The binder covered a largely helical surface of an antibiotic biosynthesis monooxygenase from Actinomycetes. Small side chains and exposed hydrophobic residues made up much of this patch, with several acidic residues around them. The binder was an antibody Fv, and a script introduced changes into it, making each mutant from the best design so far. However plausible they seem, the structures and binding effects described here were all computed, and none was measured.

Target sequence: MSVCVAILRAKPEHAGEVEATLRDIAAVTRDEEGAVAFVLHRQGPDTFIIYEKYVDDAAREAHFAMPYVSGFVARFGELLVAEPQIEFAEELAGFTR

Starting design: VH: QVQLQESGPGLVKPSETLSLTCTVSGFTDKYAVVHWVRQAPGKGLEWLGVILRVGAKNYNTPFTSRLTISVDTSKNQFSLKLSSVTAADTAVYYCARLDSKGTYHWGQGTLVTVSS VL: EIVLTQSPDFQSVTPKEKVTITCRASQSVRTNLHWYQQKPDQSPKLLIKHGSTLISGIPSRFSGSGSGTDFTLTINSLEAEDAATYYCQQDYSKYLTFGQGTKLEIK

Structure prediction before any mutation:
Amino acid sequence: MSVCVAILRAKPEHAGEVEATLRDIAAVTRDEEGAVAFVLHRQGPDTFIIYEKYVDDAAREAHFAMPYVSGFVARFGELLVAEPQIEFAEELAGFTR
Amino acid sequence: QVQLQESGPGLVKPSETLSLTCTVSGFTDKYAVVHWVRQAPGKGLEWLGVILRVGAKNYNTPFTSRLTISVDTSKNQFSLKLSSVTAADTAVYYCARLDSKGTYHWGQGTLVTVSS
Amino acid sequence: EIVLTQSPDFQSVTPKEKVTITCRASQSVRTNLHWYQQKPDQSPKLLIKHGSTLISGIPSRFSGSGSGTDFTLTINSLEAEDAATYYCQQDYSKYLTFGQGTKLEIK
């Protein structure tokens, strides 16, 4: 399993658009065969944390290239106060209920 | 301001590989997004695929076995290779860049003719 | 795959008339719908992005409306130079798709 944790800090004037876009991405990502989890979190009005899990690294890379994702990625400089923090990890243990 | 220039051979023989480049001037954006689209004579627009400057890519389903899209970040060049071409691959090939405001910028296109 | 269906396929119109072209998506694309004009031997020219945002330099007689599945391109007071083929395009899903095109001729 390939894990991605992303932290996005929106410019205040764009926070509503960033949230709406991320909610749409989450909805469409549900139909990706290789996507296991995509969980959008908010930490204050302008900060979003996303936990993502994919069957493998190839599935994670394919997700980033999807037009609904890459279209948002192209706009990071306009929408965010700084470059997002994106961390990749291997899942070792855990559970969900 | 953003300029895209497609280039390639113009004529390709059947069964060979079509190779094209798209040079995108003025971009240094880590997150640049480039699409490839083609249009057969008298036909509509057909999306081929997309690549991010960081290398992530996605292809339209009919092309997954024959298409390779790549990027050389040192030259700001995006490349397309389509293998085993037939007359059906004769088309004008376009690259299009999606900018940070969500605007698509298209190159002028280059005609590739597949003929003996 | 999201299929975009344009209507009409072809229309012959008189200058100064109002023209309406529709694009229906097989599923919601929210506002990720764009309109292009293409003249013979030219690349597509973006007119409208995100359903309704007019591109800088495009005449104000062009407008776009809609969201979700139903979108409209309107040309108020058609001019002879507007004879072209028009395409809608979506970038909401895994694959970019285009409508089949609407060809406008001027009488």
């Amino acid at each position: 399993m390939s894990v991605c944790v992303a932290i996005l800090r929106a410019k205040p004037e764009h926070a509503g658009e960033v949230e709406a876009t991320l909610r749409d991405i989450a909805a469409v990502t549900r139909d990706e065969e290789g996507a296991v989890a995509f969980v959008l979190h908010r930490q204050g009005p302008d900060t979003f944390i996303i936990y993502e899990k994919y069957v493998d690294d190839a599935a994670r890379e394919a997700h980033f290239a999807m037009p609904y994702v890459s279209g948002f990625v192209a706009r990071f400089g306009e929408l965010l106060v700084a470059e997002p923090q994106i961390e990749f990890a291997e899942e070792l243990a855990g559970f969900t209920r | 301001q953003v300029q895209l220039q497609e280039s390639g051979p113009g004529l390709v023989k059947p069964s060979e590989t079509l190779s094209l480049t798209c040079t995108v001037s003025g971009f240094t954006d880590k997150y640049a997004v480039v699409h490839w689209v083609r249009q057969a004579p008298g036909k509509g627009l057909e999306w081929l695929g997309v690549i991010l400057r960081v290398g992530a890519k996605n292809y339209n389903t009919p092309f997954t076995s024959r298409l390779t899209i790549s990027v050389d970040t040192s030259k700001n060049q995006f490349s397309l290779k389509l293998s085993s071409v037939t007359a059906a691959d004769t088309a004008v090939y376009y690259c299009a860049r999606l900018d940070s405001k969500g605007t698509y910028h298209w190159g002028q296109g280059t005609l590739v003719t597949v003929s003996s | 795959e999201i299929v975009l269906t344009q209507s009409p396929d072809f229309q012959s119109v008189t200058p100064k008339e109002k023209v309406t072209i529709t694009c229906r998506a097989s599923q919601s694309v929210r506002t990720n719908l764009h309109w292009y004009q293409q003249k013979p031997d030219q690349s597509p020219k973006l007119l409208i992005k995100h359903g309704s945002t007019l591109i800088s330099g495009i005449p104000s007689r062009f407008s776009g409306s809609g969201s979700g599945t139903d979108f409209t391109l309107t040309i108020n007071s058609l001019e002879a130079e507007d004879a072209a083929t028009y395409y809608c395009q979506q970038d909401y899903s895994k694959y970019l798709t285009f409508g089949q095109g609407t060809k406008l001729e001027i009488k």

Binder residues carry the prefix HC or LC for the heavy or light chain, and residues without a prefix belong to the target. Numbering runs sequentially along each chain and follows no antibody scheme.

In the starting model, HC Y31 of CDR-H1 lay against V73 and F76 and hydrogen-bonded to E83, while HC V33 and HC L98 covered the small helical residues S70, G71 and A74. HC L52 and HC N58 met A65, HC W47 and LC L96 met P67, LC K94 rested on M66, and LC Y92 lay over D24 and V28. Salt bridges joined HC K30 to E83, HC K101 to E78 and LC R30 to D24.

The first mutant, HC K30->Y / HC K57->W, ranked far lower than the starting design. HC K30 in CDR-H1 had paired with E83, whereas HC K57 in CDR-H2 had only grazed A65. Tyrosine could not supply the lost positive charge, but the mutant could not be placed reliably on the target, and the effects of the two changes could not be separated. Neither was kept.

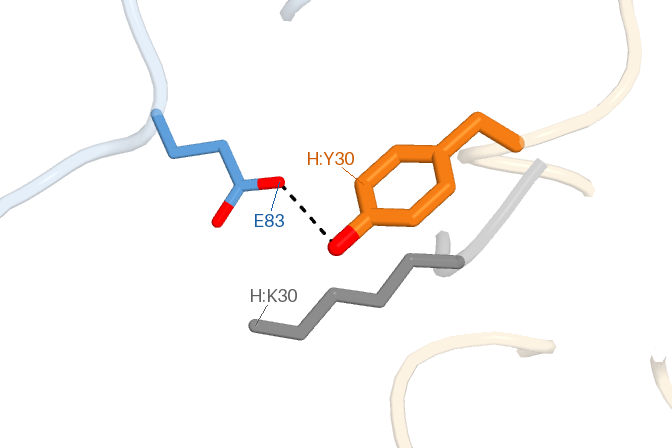
HC K30->Y is shown near target E83, with the old side chain in gray, the new one in orange and the target in blue. Only one of the repeated predictions is pictured each time, with dashes for its possible hydrogen bonds; the text goes by what most predictions agree on, which may be fewer bonds.

With HC Y31->N / HC D99->L, predicted binding was weaker, and the starting design stayed in place. The short asparagine still reached V73 but gave up F76 and the hydrogen bond to E83. HC position 99, in CDR-H3, made little contact with either side chain. The salt bridges to E83 and E78 also disappeared, so the loss extended beyond the changed residues, although neither change could be blamed alone.

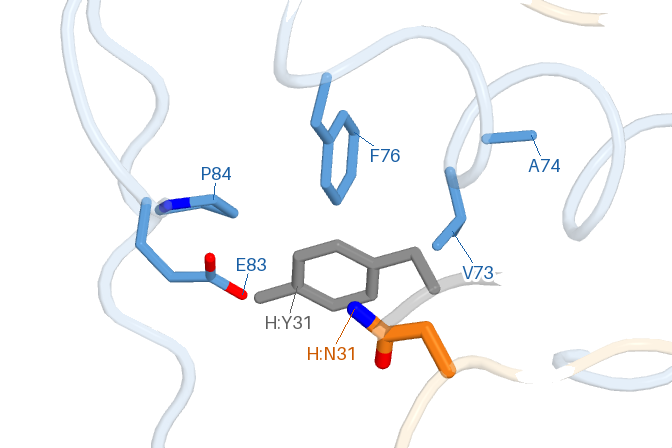
HC Y31->N is shown with target V73, A74, F76, E83 and P84.

HC Y31->W gave stronger predicted binding and became the best design so far. Tryptophan retained the contacts with V73 and F76 and the hydrogen bond to E83, and it also reached F64. The indole probably suited this site because it spread a larger ring over the hydrophobic residues while still offering a donor to the nearby carboxylate.

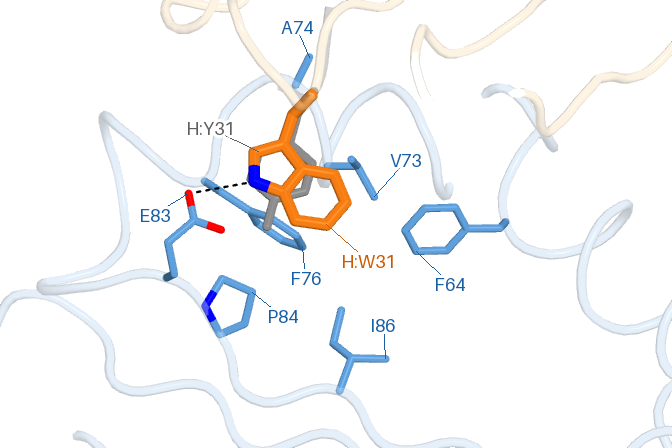
HC Y31->W is shown among target residues including F64, V73, F76 and E83.

HC W31->N ranked far lower than that design, so the tryptophan stayed. Asparagine preserved a hydrogen bond to E83 and the contact with V73, but F64 and F76 were released, and the neighboring HC K30 lost its salt bridge. Hydrogen bonding at this position therefore seemed insufficient without a broad nonpolar surface to accompany it.

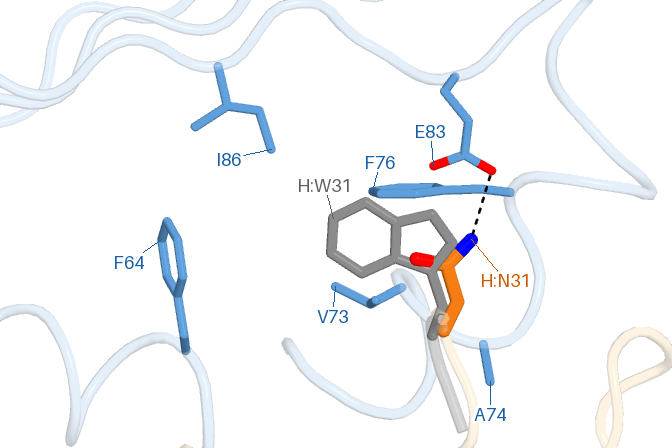
HC W31->N is shown with nearby target residues, including F64, V73, F76 and E83.

LC K94->N left predicted binding about the same and was not adopted. This CDR-L3 residue remained against M66 but no longer hydrogen-bonded to the backbone of D31. Elsewhere, HC W31 gained packing against E83, and LC L96 against P67. Either the lysine's hydrogen bond contributed little or these gains offset its loss.

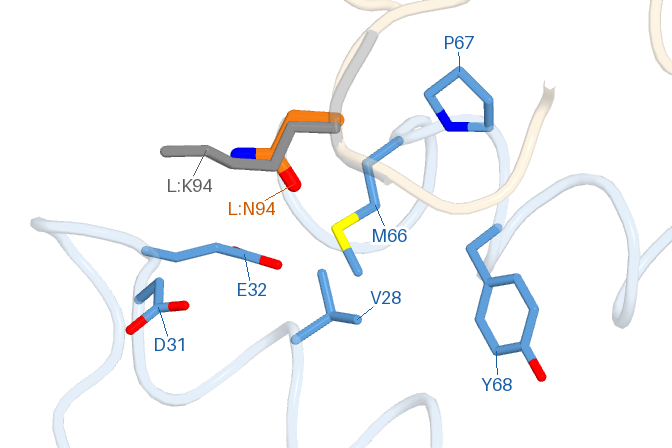
LC K94->N is shown with target residues including D31, E32 and M66.

For HC D99->E, predicted binding was weaker, and aspartate was retained. Both acids merely brushed A74. Elsewhere, HC W31 lost its hydrogen bond to E83, HC L52 left A65 and LC Y92 left V28, while new contacts formed with I86 and E61. Since the charge was unchanged, the extra methylene may have disturbed CDR-H3 and altered how the Fv sat on the target.

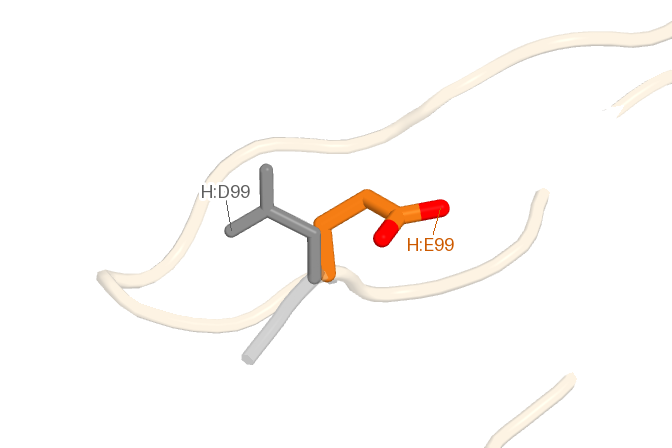
HC D99->E is shown with no target residue near enough to be drawn.

The HC K101->Y mutant ranked lower and was discarded. Lysine had formed a salt bridge from CDR-H3 to E78, whereas tyrosine simply lay against that glutamate. Contact was maintained without charge pairing, which suggested that the positive charge was what suited this acidic part of the site.

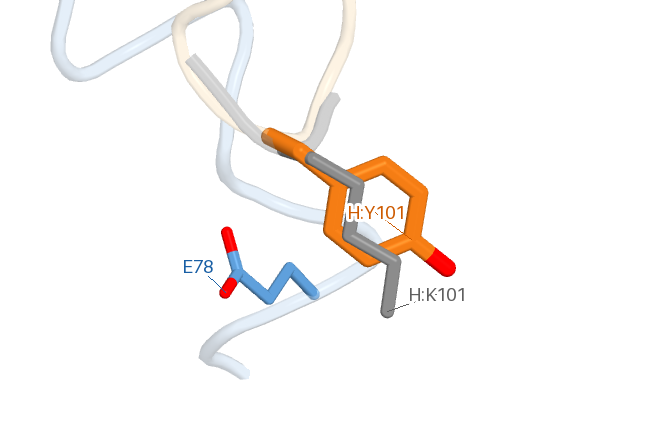
HC K101->Y is shown beside target E78.

HC K57->P made no appreciable difference to the ranking and was not carried forward. Lysine had skimmed A62 and A65, and proline made no consistent contact. The binder nevertheless shifted: HC W31 exchanged F76 for I86 and F88, the polar links to E83 were lost, and HC N58 hydrogen-bonded to the backbone of A62. These gains and losses may have roughly cancelled.

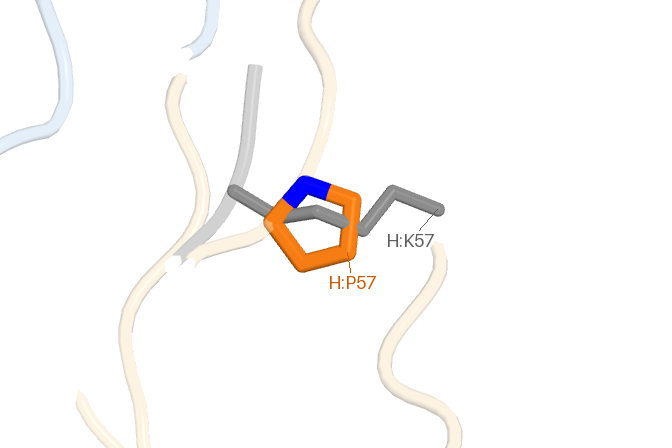
HC K57->P is shown with the old binder superimposed on the new pose and no target residue close enough to draw.

With LC Y92->F, the design ranked higher, and this change joined HC W31 in the best design so far. Both rings lay from CDR-L3 across D24 and V28, so the contacts did not explain the gain. One possibility was that the tyrosine hydroxyl had been partly buried without a good partner, and that removing it lowered the cost of shedding water.

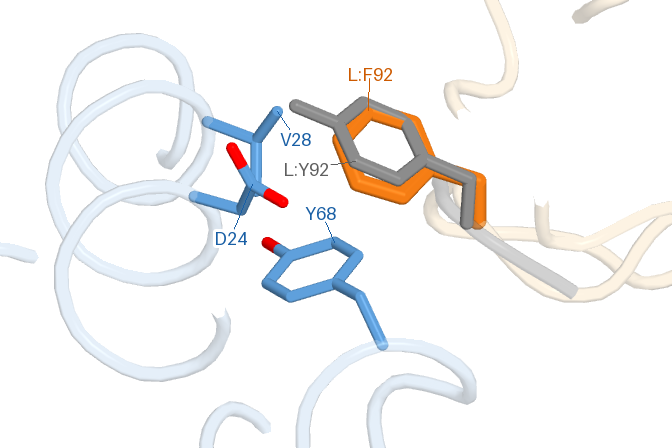
LC Y92->F is shown with target D24, V28 and Y68.

HC W31->M made predicted binding far weaker and was rejected. In the best design so far, tryptophan lay against V73, F76, E83 and P84 and hydrogen-bonded to E83. Methionine held only V73, and the HC K30 salt bridge was among the losses elsewhere. New light-chain contacts with T21, Y68 and R75 did not compensate. A flexible hydrophobic chain apparently could not replace a flat ring bearing a donor.

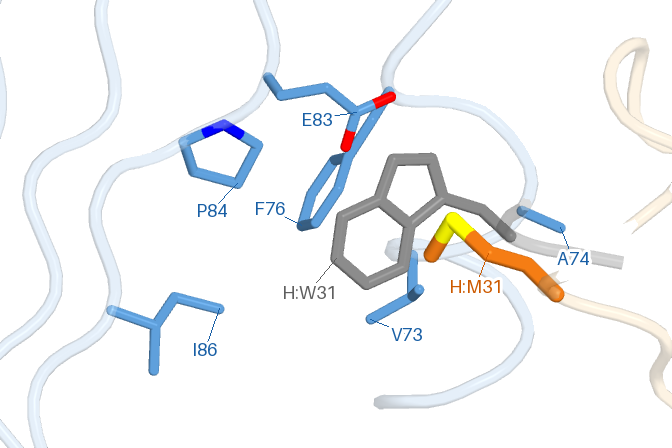
HC W31->M is shown among target residues including V73, F76, E83 and P84.

HC D99->R ranked far lower and was also set aside. Aspartate had been in marginal contact with A74 and R75, and arginine only grazed A74. Meanwhile, HC W31 lost F76 and P84 while gaining I86, and HC V33 lost A74. Charge reversal near R75 may have contributed, but glutamate had also been unfavorable, so a poor fit of longer side chains was the more general inference.

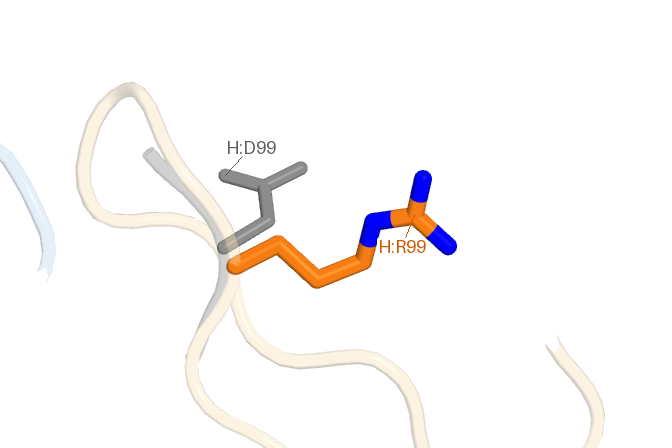
HC D99->R is shown without target residues, as none lay close enough.

After HC V33->L, predicted binding was much weaker, so valine remained. This CDR-H1 valine had rested on both S70 and A74, whereas leucine, despite its greater size, held only S70. HC W31 also traded P84 for I86. The target helix probably approached too closely here to accommodate a longer side chain without displacing the loop.

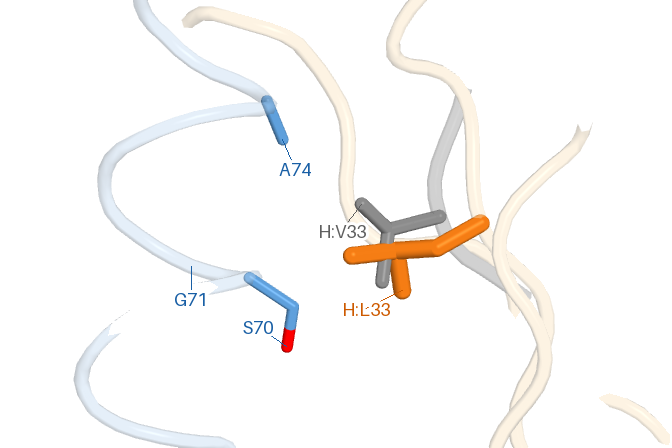
HC V33->L is shown against target S70, G71 and A74.

The double mutant HC K57->N / HC S100->L ranked lower, and neither change was retained. Asparagine in CDR-H2 kept a slight contact with A65 but not with A62. Leucine in CDR-H3 stayed at the fringe of A74, R75 and E78, as serine had, so its added hydrophobic surface found no firm packing. These small differences neither explained the decline nor identified the change responsible.

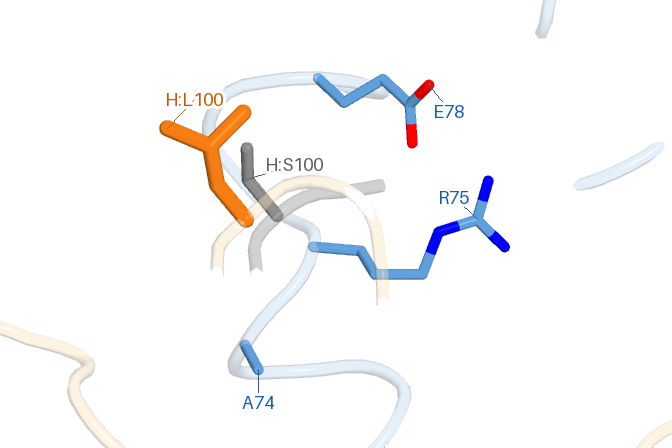
HC S100->L is shown with target A74, R75 and E78.

HC D99->Y / LC L96->D gave far weaker predicted binding and was dropped. Tyrosine engaged A74 and R75 no more than aspartate had. In CDR-L3, the new aspartate lost the leucine's light contact with P67, while HC W47 parted from P67, and HC V50 and HC L52 from A65. Either bulk in CDR-H3 or a charge beside the nonpolar proline could have been costly, and this mutant did not distinguish them.

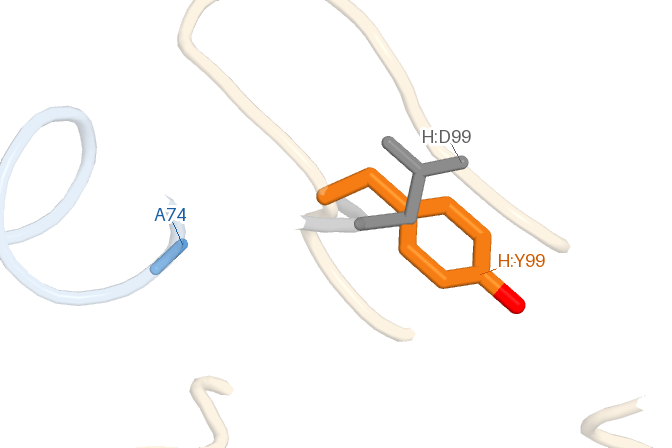
HC D99->Y is shown near target A74.

Combining HC W31->Y / HC K101->S produced a mutant that ranked lower, leaving the best design so far unchanged. Tyrosine kept most of the tryptophan's contacts, including the hydrogen bond, but missed P84. Serine scarcely reached E78 and could not form the salt bridge. Earlier single changes had favored tryptophan and lysine at these positions, so both losses plausibly contributed.

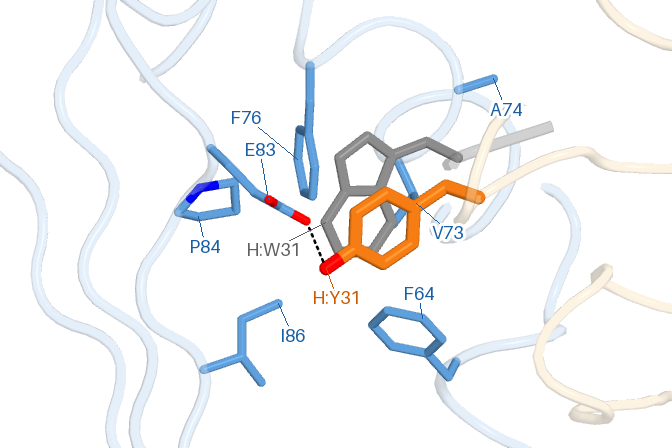
HC W31->Y is shown with target residues including V73, F76, E83 and P84.

For LC S93->G, predicted binding was essentially unchanged, and serine was kept. Either residue made only glancing contact with P67 and Y68, suggesting that this CDR-L3 side chain added little to the interface. HC W47 lost its packing against P67 without an evident penalty.

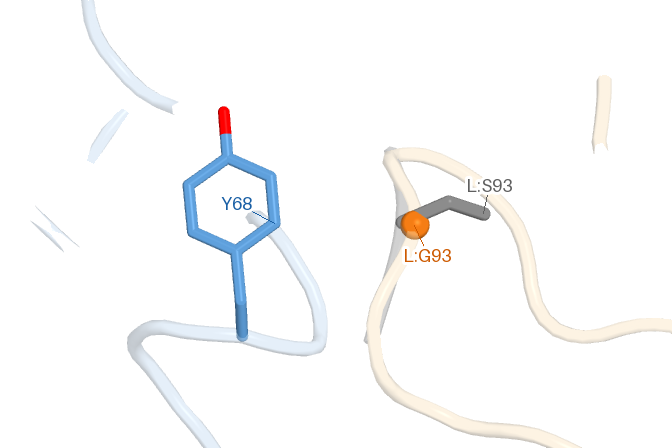
LC S93->G is shown beside target Y68.

The HC V33->H mutant ranked far lower and was not kept. Like leucine, histidine retained S70 but lost A74, and HC W31 again moved from P84 to I86. HC V50 and HC L52 also lost contact with A65 and S70, respectively. Similar results from chemically different replacements pointed to size or shape as the likely constraint.

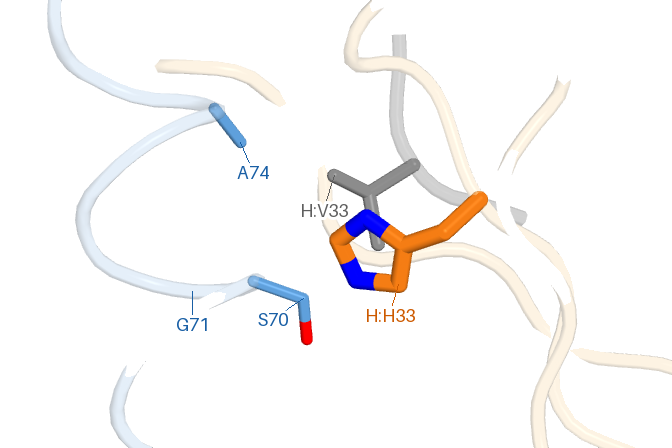
HC V33->H is shown against target S70, G71 and A74.

With HC A56->P / LC L96->V, predicted binding was stronger, and both changes were carried forward. Alanine in CDR-H2 had only skirted E61, F64 and A65, whereas proline settled against F64 and A65. Valine in CDR-L3 made firmer contact with P67 than leucine had. The gain came despite lost contacts from HC W47 and HC V50 and the loss of the LC K94 hydrogen bond to D31. Both compact residues may have fitted their nonpolar partners more closely, and proline may have stiffened its loop, but neither was tested alone.

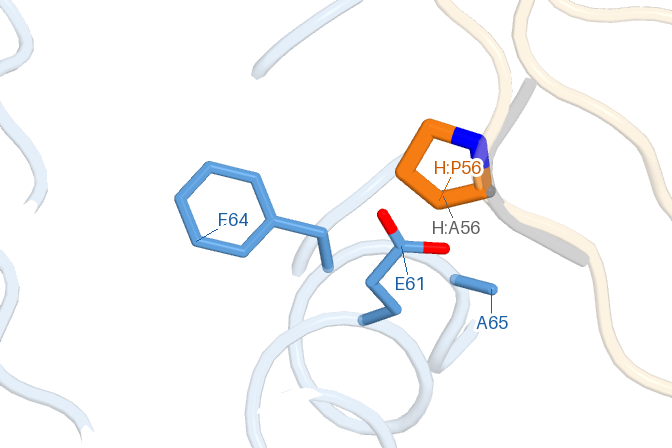
HC A56->P is shown with target E61, F64 and A65.

The best design overall carried HC Y31->W / HC A56->P / LC Y92->F / LC L96->V. It ranked far higher than the starting design, and its interface was predicted with confidence.

Final design: VH: QVQLQESGPGLVKPSETLSLTCTVSGFTDKWAVVHWVRQAPGKGLEWLGVILRVGPKNYNTPFTSRLTISVDTSKNQFSLKLSSVTAADTAVYYCARLDSKGTYHWGQGTLVTVSS VL: EIVLTQSPDFQSVTPKEKVTITCRASQSVRTNLHWYQQKPDQSPKLLIKHGSTLISGIPSRFSGSGSGTDFTLTINSLEAEDAATYYCQQDFSKYVTFGQGTKLEIK

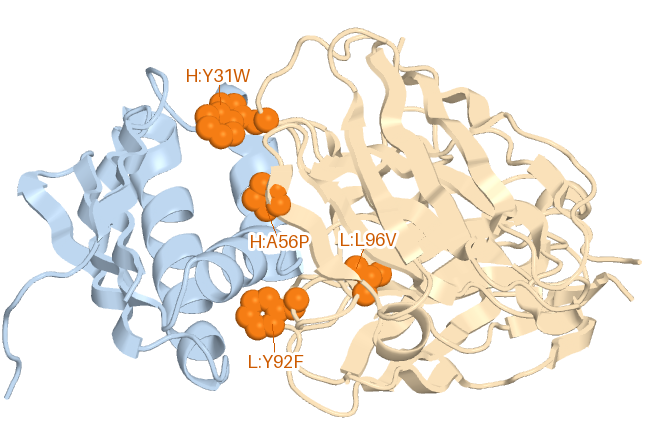
The whole final complex is shown with the target in pale blue, the binder in pale orange and the side chains that differ from the start as orange spheres.

Taken together, the predictions favored a large aromatic residue with a hydrogen-bond donor at HC position 31, covering V73, F76 and P84 while engaging E83. Tryptophan ranked above tyrosine there, and far above methionine or asparagine. Against S70 and A74, they favored a small valine at HC position 33, and over D24 and V28, phenylalanine at LC position 92. Compact nonpolar residues were favored as a pair at HC position 56, facing F64 and A65, and LC position 96, facing P67.

Around this core, the favored design set HC K101 against E78, HC K30 against E83 and LC R30 against D24, although only the first of these charges was tested in isolation. HC K57, LC S93 and LC K94 each tolerated a replacement without benefit. The changes to avoid, according to the predictions, were removing the ring at HC position 31, enlarging HC V33, giving up the charge opposite E78, and putting a longer side chain in place of HC D99, which mattered even though it hardly met the target.